The target was a DUF2808 domain-containing protein from cyanobacteria (Cyanophyceae), and the sequence used may represent one domain of it. Its binding site was a largely hydrophobic surface of β-strands, bordered by loops carrying both nonpolar and charged side chains.

Target sequence: MKKLIHAVALTLTVASLSSAAYGSTTMKTSRFPEIVGAVQFPEKKAKVVRHSFQLKIPQDSRALSQMTIAVPQGLTVRNDINLSDQSGQKIAANITVNDRTITIAFPQQVVPGTELNIDLNRVLISGTSNAWLYPVSVRLVGLNADIPVGVFRLRIY

The starting design was a minibinder of 87 residues: SNKDVLKLFFFMARTGYPPGGVELLRKYILIENGEPFDKELIREKSKEFVKNAPKKNIEAMLRLLEKSSNPDAQEAAKELKKAVAQQ

Backbone model:
């Protein structure tokens, strides 16, 4: 019996992540960092832009020790990156940009409850795309693995 | 391996990042790190993934799970196969 006839609604992605089993106490697994948003400044066609990302570390998440962001083709990211928390205070980080990979190591772990703002300054747009997609993975304290989080998505202007 | 997980994650990102896929990858990683297997969650996320993902992504996820020597990863592969059969 087939269930392929149902149309897919993109809003199901968020609803599926909020299922009662996700982050269940039966699993004894904390929640994971969550994509909050992504925005380009200016919000129009330009060759040099700022890409600003927001990531939430839930109160019941493990602390964040490292973040890796993949840069899509058609963009050049410089090592001109600022991190701050929800109060606007700078978060210290060791940042490398190598082969379209941004690696951000936190010498002081980012505590649960933090909403992290990541500014990629002076990004050069040299290609064309339907959307700019930056895949994100993290390392959390106590887990010996890179954990996929999601994608920072920016519209094309 | 964790490299294989990230490789599949980046592959899926090129296709708009299908719902359920990252949750399955995260659960696979947690299983490999000794976390308890949650059959109902794996079943739920497998259904969501199979409903939305390109066939190549589903095949790659199955190969990842079936390659593991971890019995819980093999059980996760069975749940994913069940979801495919129900589509």
């Amino acid at each position: 019996m087939k269930k392929l006839i149902h149309a897919v609604a993109l809003t199901l992605t968020v609803a599926s992540l909020s299922s009662a089993a996700y982050g269940s106490t039966t699993m004894k697994t904390s929640r994971f960092p969550e994509i909050v948003g992504a925005v380009q400044f200016p919000e129009k066609k330009a060759k040099v832009v700022r890409h600003s990302f927001q990531l939430k570390i839930p109160q019941d998440s493990r602390a964040l020790s490292q973040m890796t962001i993949a840069v899509p083709q058609g963009l050049t990211v410089r090592n001109d990156i600022n991190l701050s928390d929800q109060s606007g205070q700078k978060i210290a980080a060791n940042i490398t940009v190598n082969d379209r990979t941004i690696t951000i190591a936190f010498p002081q772990q980012v505590v649960p409850g933090t909403e992290l703002n990541i500014d990629l300054n002076r990004v050069l747009i040299s290609g064309t795309s339907n959307a700019w997609l930056y895949p994100v993975s993290v390392r959390l304290v106590g887990l010996n693995a890179d954990i996929p989080v999601g994608v920072f998505r920016l519209r094309i202007y | 391996s964790n490299k294989d997980v990230l490789k599949l994650f980046f592959f899926m990102a090129r296709t708009g990042y299908p719902p359920g896929g990252v949750e399955l990858l995260r659960k696979y990683i947690l299983i490999e790190n000794g976390e308890p297997f949650d059959k109902e969650l794996i079943r739920e996320k497998s259904k969501e993934f199979v409903k939305n993902a390109p066939k190549k992504n589903i095949e790659a996820m199955l190969r990842l799970l079936e390659k593991s020597s971890n019995p819980d990863a093999q059980e996760a592969a069975k749940e994913l196969k069940k979801a495919v059969a129900q589509q």

All structures and binding effects described here were computed, and none was measured.

The starting binder met the target mainly through two helices. Helix 1 lay across target P135, V136, P148 and G150 and reached the loop at A145 and D146, while helix 2 covered target I147 and P148 and extended to F32 and L143. Each trial made one or more replacements in the best design so far, called the reference, and was judged against it.

Trial 1 made the replacement F9N in helix 1, where the phenylalanine had rested on target P135, V136, P148 and G150. Owing to F9N, the complex was predicted to weaken greatly, and the starting design remained the reference. The variant could not be placed reliably on the target, so its contacts were unknown. A small polar amide probably could not substitute for a ring that spanned the nonpolar faces of the strands.

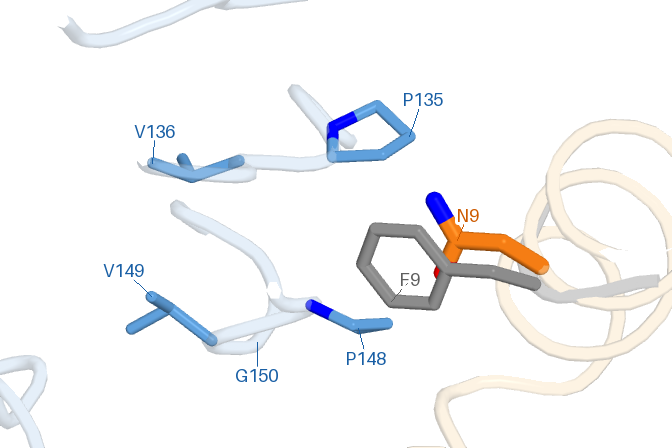
F9N laid onto the reference pose near target P135, V136, P148 and G150, with the old side chain gray, the new one orange and target residues blue. In every panel, a dashed line is a polar contact in that particular model; some don't hold up in repeat predictions, and the text doesn't count them.

Trial 2 combined Y17M/L25R. Binder Y17, in the loop after helix 1, had touched target G150 and V151, and L25 in helix 2 had touched target P148. The pair left the design a far weaker binder in the prediction and was dropped. No dependable binding arrangement emerged. Bringing a charged arginine against the proline may have been costly, but this trial could not separate that effect from the loss of the tyrosine.

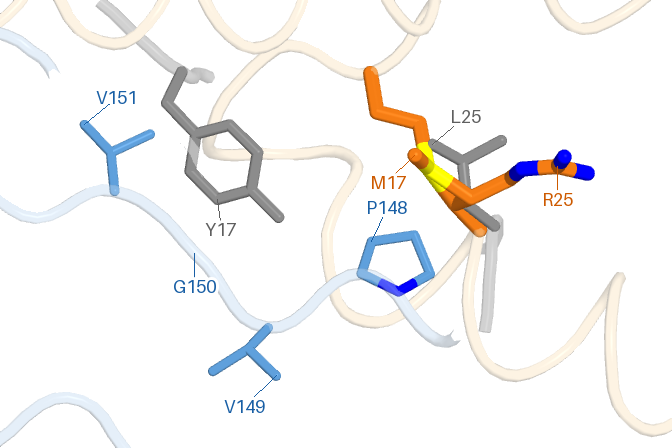
Y17M/L25R superimposed on the reference pose, with target P148, V149, G150 and V151.

Trial 3 made L25A alone, shortening the leucine that lay against target P148. With L25A, the binder was likely on par with the reference, which was retained. The alanine only grazed P148 and the binder shifted: its L30 gained target I147, its Y17 left G150, and its N2 lost both the contact with A145 and the hydrogen bond to the D146 backbone. The bulk of leucine therefore seemed dispensable here.

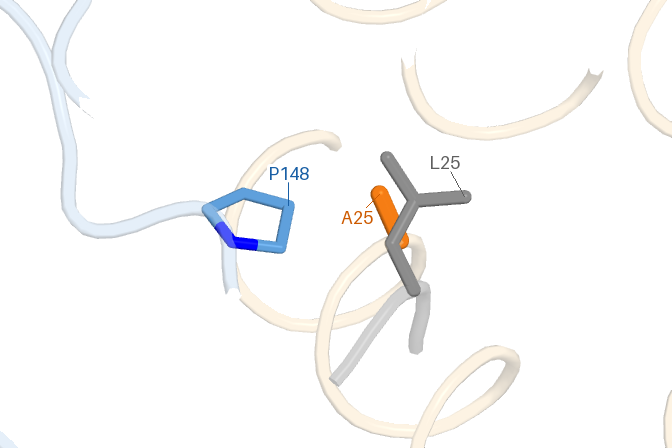
L25A beside target P148.

Trial 4 introduced D38V in a binder loop, where the aspartate had touched target M27. If tested, this variant would be expected to come out far behind the reference, and it was set aside. Its position on the target was uncertain. The old contact did not explain so large an effect, although aspartate often stabilizes turns and helix starts, a role that valine would fill poorly.

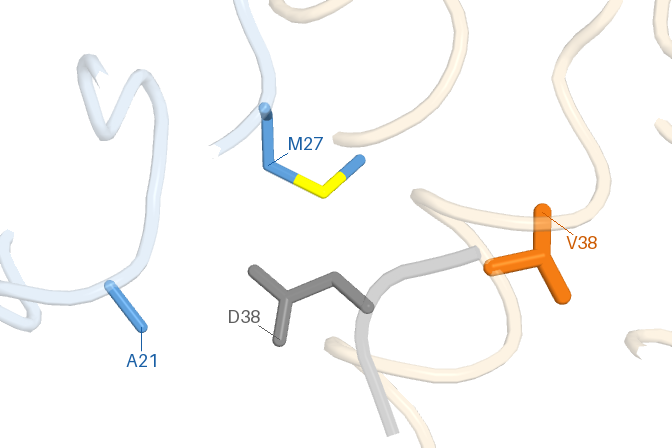
D38V laid onto the reference pose, with target A21 and M27.

Trial 5 placed R26W in helix 2. The arginine had lain against target F32 and I147 and hydrogen-bonded to the backbone of P148 and V149. The variant's predicted affinity was similar to that of the reference, so it was not adopted. In a shifted pose, tryptophan touched F32 and V149 and kept the bond to P148, while binder I29 lost P148 and binder E35 lost its salt bridge to target R62. Packing by the large ring may have roughly offset those losses.

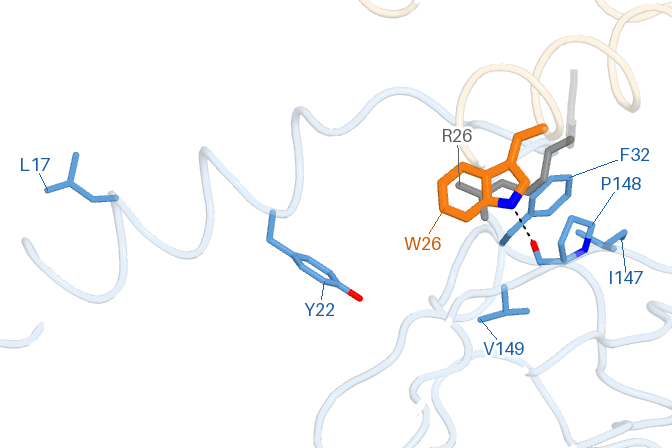
R26W with target F32, I147, P148 and V149.

Trial 6 made R26D, reversing the charge of the same arginine beside target F32, I147 and the P148 and V149 backbone. Computed affinity showed a steep decline from the reference, and the replacement was discarded. The model gave no trustworthy pose. Aspartate is short and normally cannot donate a side-chain hydrogen bond, so it was plausibly a poor partner for backbone carbonyl oxygens in nonpolar surroundings.

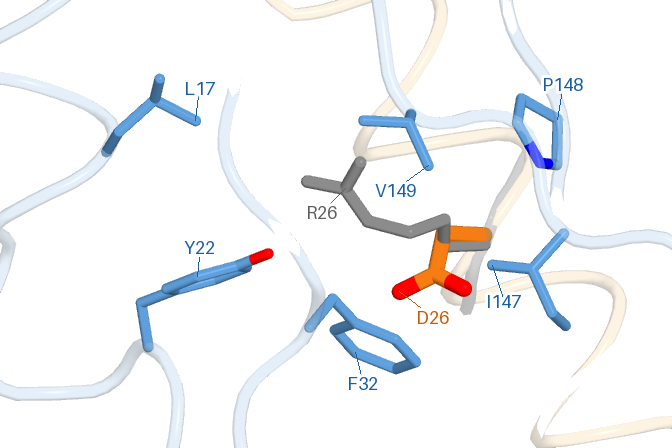
R26D superimposed on the reference pose, with target F32, I147, P148 and V149.

Trial 7 made R26Q, putting a neutral amide where the arginine had met target F32, I147 and the strand backbone. Owing to this replacement, the modelled complex strengthened greatly, and the variant became the reference. Glutamine kept the F32 contact and the hydrogen bond to the P148 backbone. The binder resettled, bringing its L6 onto target P148 and its N33 onto L143, while its A13 eased away from P135 and its I29 from P148. Arginine and tryptophan had also bonded to P148, so the advantage probably lay in making that bond with a smaller, uncharged side chain that let the helices seat differently.

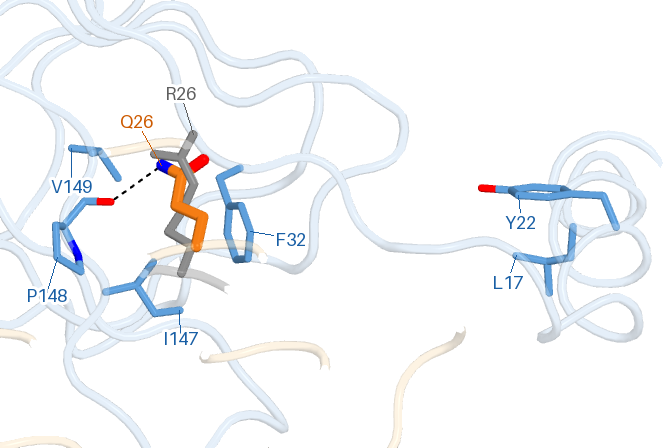
R26Q with target F32, I147, P148 and V149.

Trial 8 added A13V in helix 1, where alanine only brushed target L133, P135 and V151. A13V left the design a stronger predicted binder and was carried forward with R26Q. Valine made firm contact with those same residues. Its extra methyl groups apparently filled a hydrophobic space that alanine had bordered but left open.

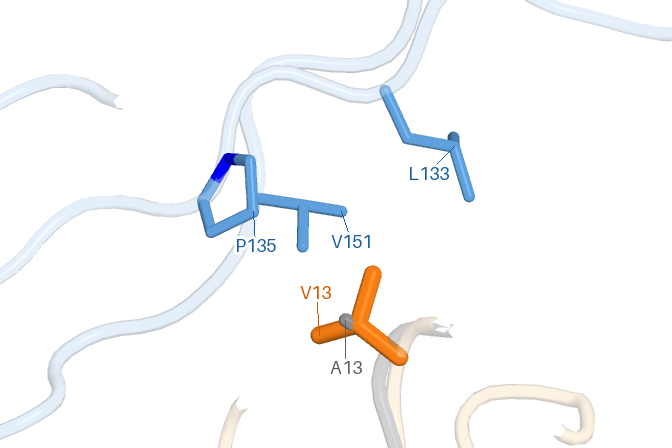
A13V among target L133, P135 and V151.

Trial 9 made N33E in helix 2, at an asparagine that leaned on target L143. With N33E, the binder was likely about as good as the reference, and asparagine stayed. Glutamate preserved the L143 contact and added a hydrogen bond to the backbone of target N144. A bond to a loop often competes with water, which may explain why this one brought no clear gain.

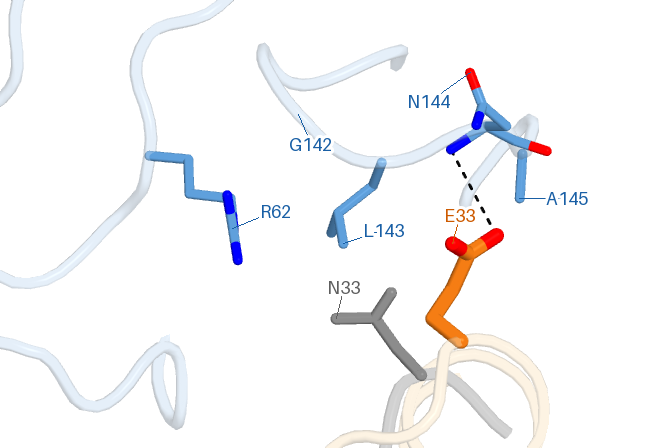
N33E near target R62, L143, N144 and A145.

Trial 10 made Y17F in the binder loop. In the current reference, the tyrosine touched target G150 and V151 and also hydrogen-bonded to the V151 backbone. In a test, Y17F would be expected to come out level with the reference, so it was not kept. Phenylalanine retained the packing without the hydrogen bond, suggesting that the hydroxyl contributed little overall.

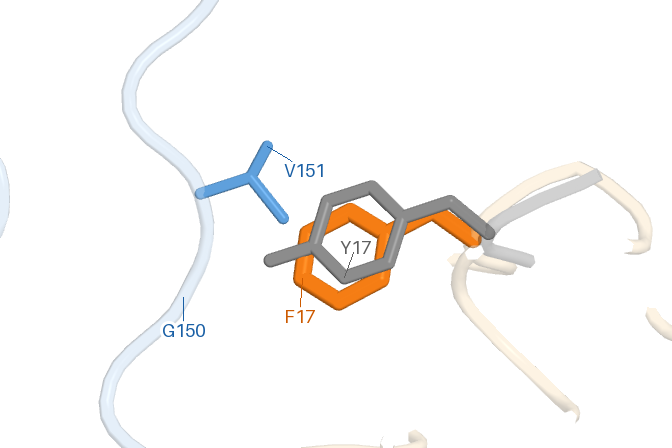
Y17F beside target G150 and V151.

Trial 11 combined L6Q/F37Y. Binder L6 in helix 1 had contacted target D146 and P148, whereas F37, in a loop, had no consistent target contact. The variant's predicted affinity was higher, and both replacements entered the reference. Glutamine stayed against D146 and formed hydrogen bonds to its backbone and to target S137. The pose shifted, and binder E35 gained contact with target L143, while Y37 still had no steady partner on the target. The contacts suggested that an amide suited this polar edge of the site, but neither replacement was tried alone, so neither could be given the credit.

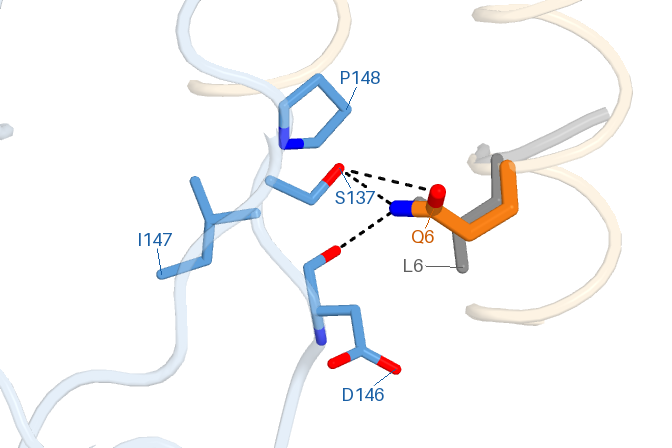
L6Q with target S137, D146, I147 and P148.

Trial 12 made F9M, exchanging the ring over target P135, V136, P148 and G150 for a flexible nonpolar chain. Computed affinity fell far below that of the reference, and phenylalanine was retained. Methionine reached P135 and P148 but missed V136 and G150, and binder V13 lost target V151. Together with F9N, this implied that position 9 needed the breadth of a flat ring as well as hydrophobicity.

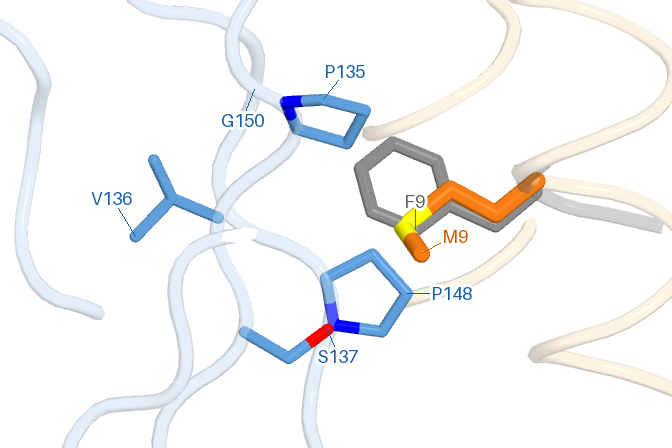
F9M with target P135, V136, P148 and G150.

Trial 13 made Y17M on its own, at the tyrosine lying against target G150 and V151. With this replacement, the complex was predicted to hold about as well as before, and the reference stood. Methionine kept only V151, while binder V22 lost target P148 and binder N33 lost L143. Position 17 thus seemed not to require a ring. That pointed toward L25R as the problem in trial 2, although the surrounding design had since changed.

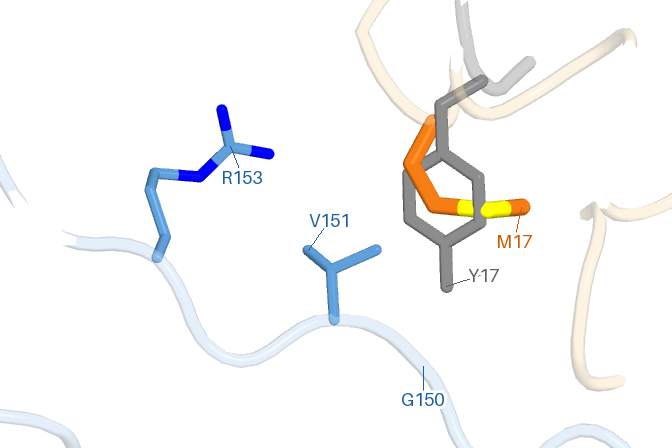
Y17M near target G150, V151 and R153.

Trial 14 made Q26M, replacing the glutamine that touched target F32 and bonded to the P148 backbone. Q26M left the design a weaker binder by prediction and was not carried forward. Methionine still touched F32, but the hydrogen bond was gone. Because the two side chains are similar in size, the comparison supported a need for a hydrogen-bond donor at this position.

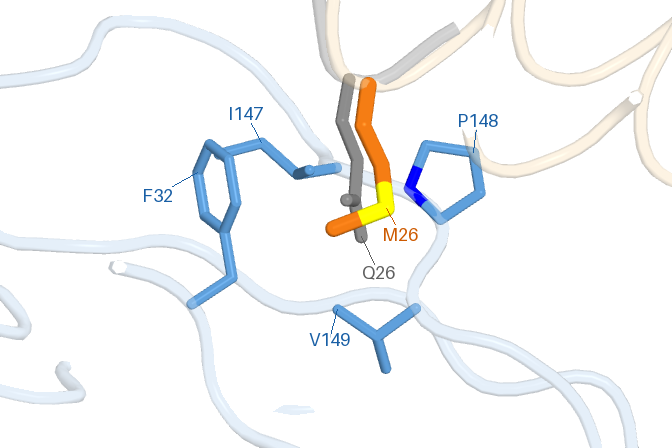
Q26M with target F32, I147, P148 and V149.

Trial 15 introduced I29Y in helix 2, where isoleucine sat against target I147. With I29Y, the binder was likely poorer than the reference, and isoleucine remained. Tyrosine kept I147 and also reached target L143 and A145, but binder N33 lost L143 and binder N2 lost its hydrogen bond to the D146 backbone. The larger ring may have crowded the target loop, gaining its own contacts at the expense of others.

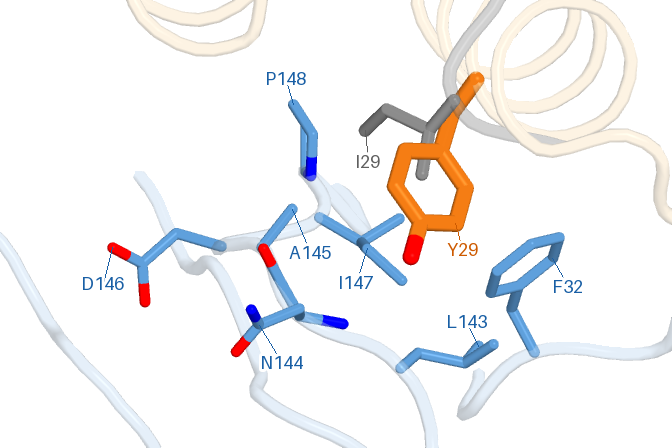
I29Y near target L143, A145, D146 and I147.

The best design overall was the trial 11 variant, carrying L6Q/A13V/R26Q/F37Y, and it was predicted to bind far better than the start. Its sequence was: SNKDVQKLFFFMVRTGYPPGGVELLQKYILIENGEPYDKELIREKSKEFVKNAPKKNIEAMLRLLEKSSNPDAQEAAKELKKAVAQQ

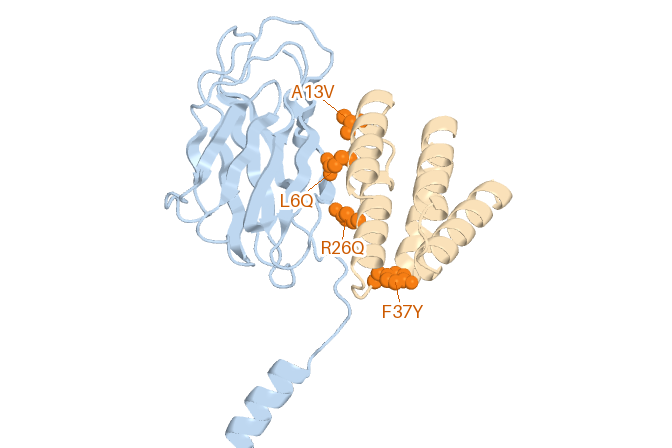
The whole final complex, with the target pale blue, the binder pale orange and the side chains of L6Q/A13V/R26Q/F37Y as orange spheres.

The predictions favored a binder that covered the target's strands with closely fitted nonpolar side chains. At the center was the aromatic ring of binder F9, over target P135, V136, P148 and G150, with valine at position 13 filling the space by target L133, P135 and V151. On helix 2, they favored glutamine at position 26, a neutral donor of moderate size that reached the target P148 backbone, and isoleucine over tyrosine at position 29, against target I147. Glutamine at position 6 bonded to target S137 and D146, though its predicted benefit was seen only together with F37Y. Around this core, the confidently modelled interface included binder F10 on target A70 and P135, binder N2 bonded to the D146 backbone, and salt bridges from binder E35 to target R31 and R62.

The binder tolerated phenylalanine or methionine at position 17, alanine at 25, tryptophan in place of arginine at 26 and glutamate at 33, all without clear predicted gain. The predictions disfavored removing the ring at 9, placing an acid or a side chain without a donor at 26, enlarging 29 to tyrosine, replacing D38 with valine and, less certainly, putting arginine at 25.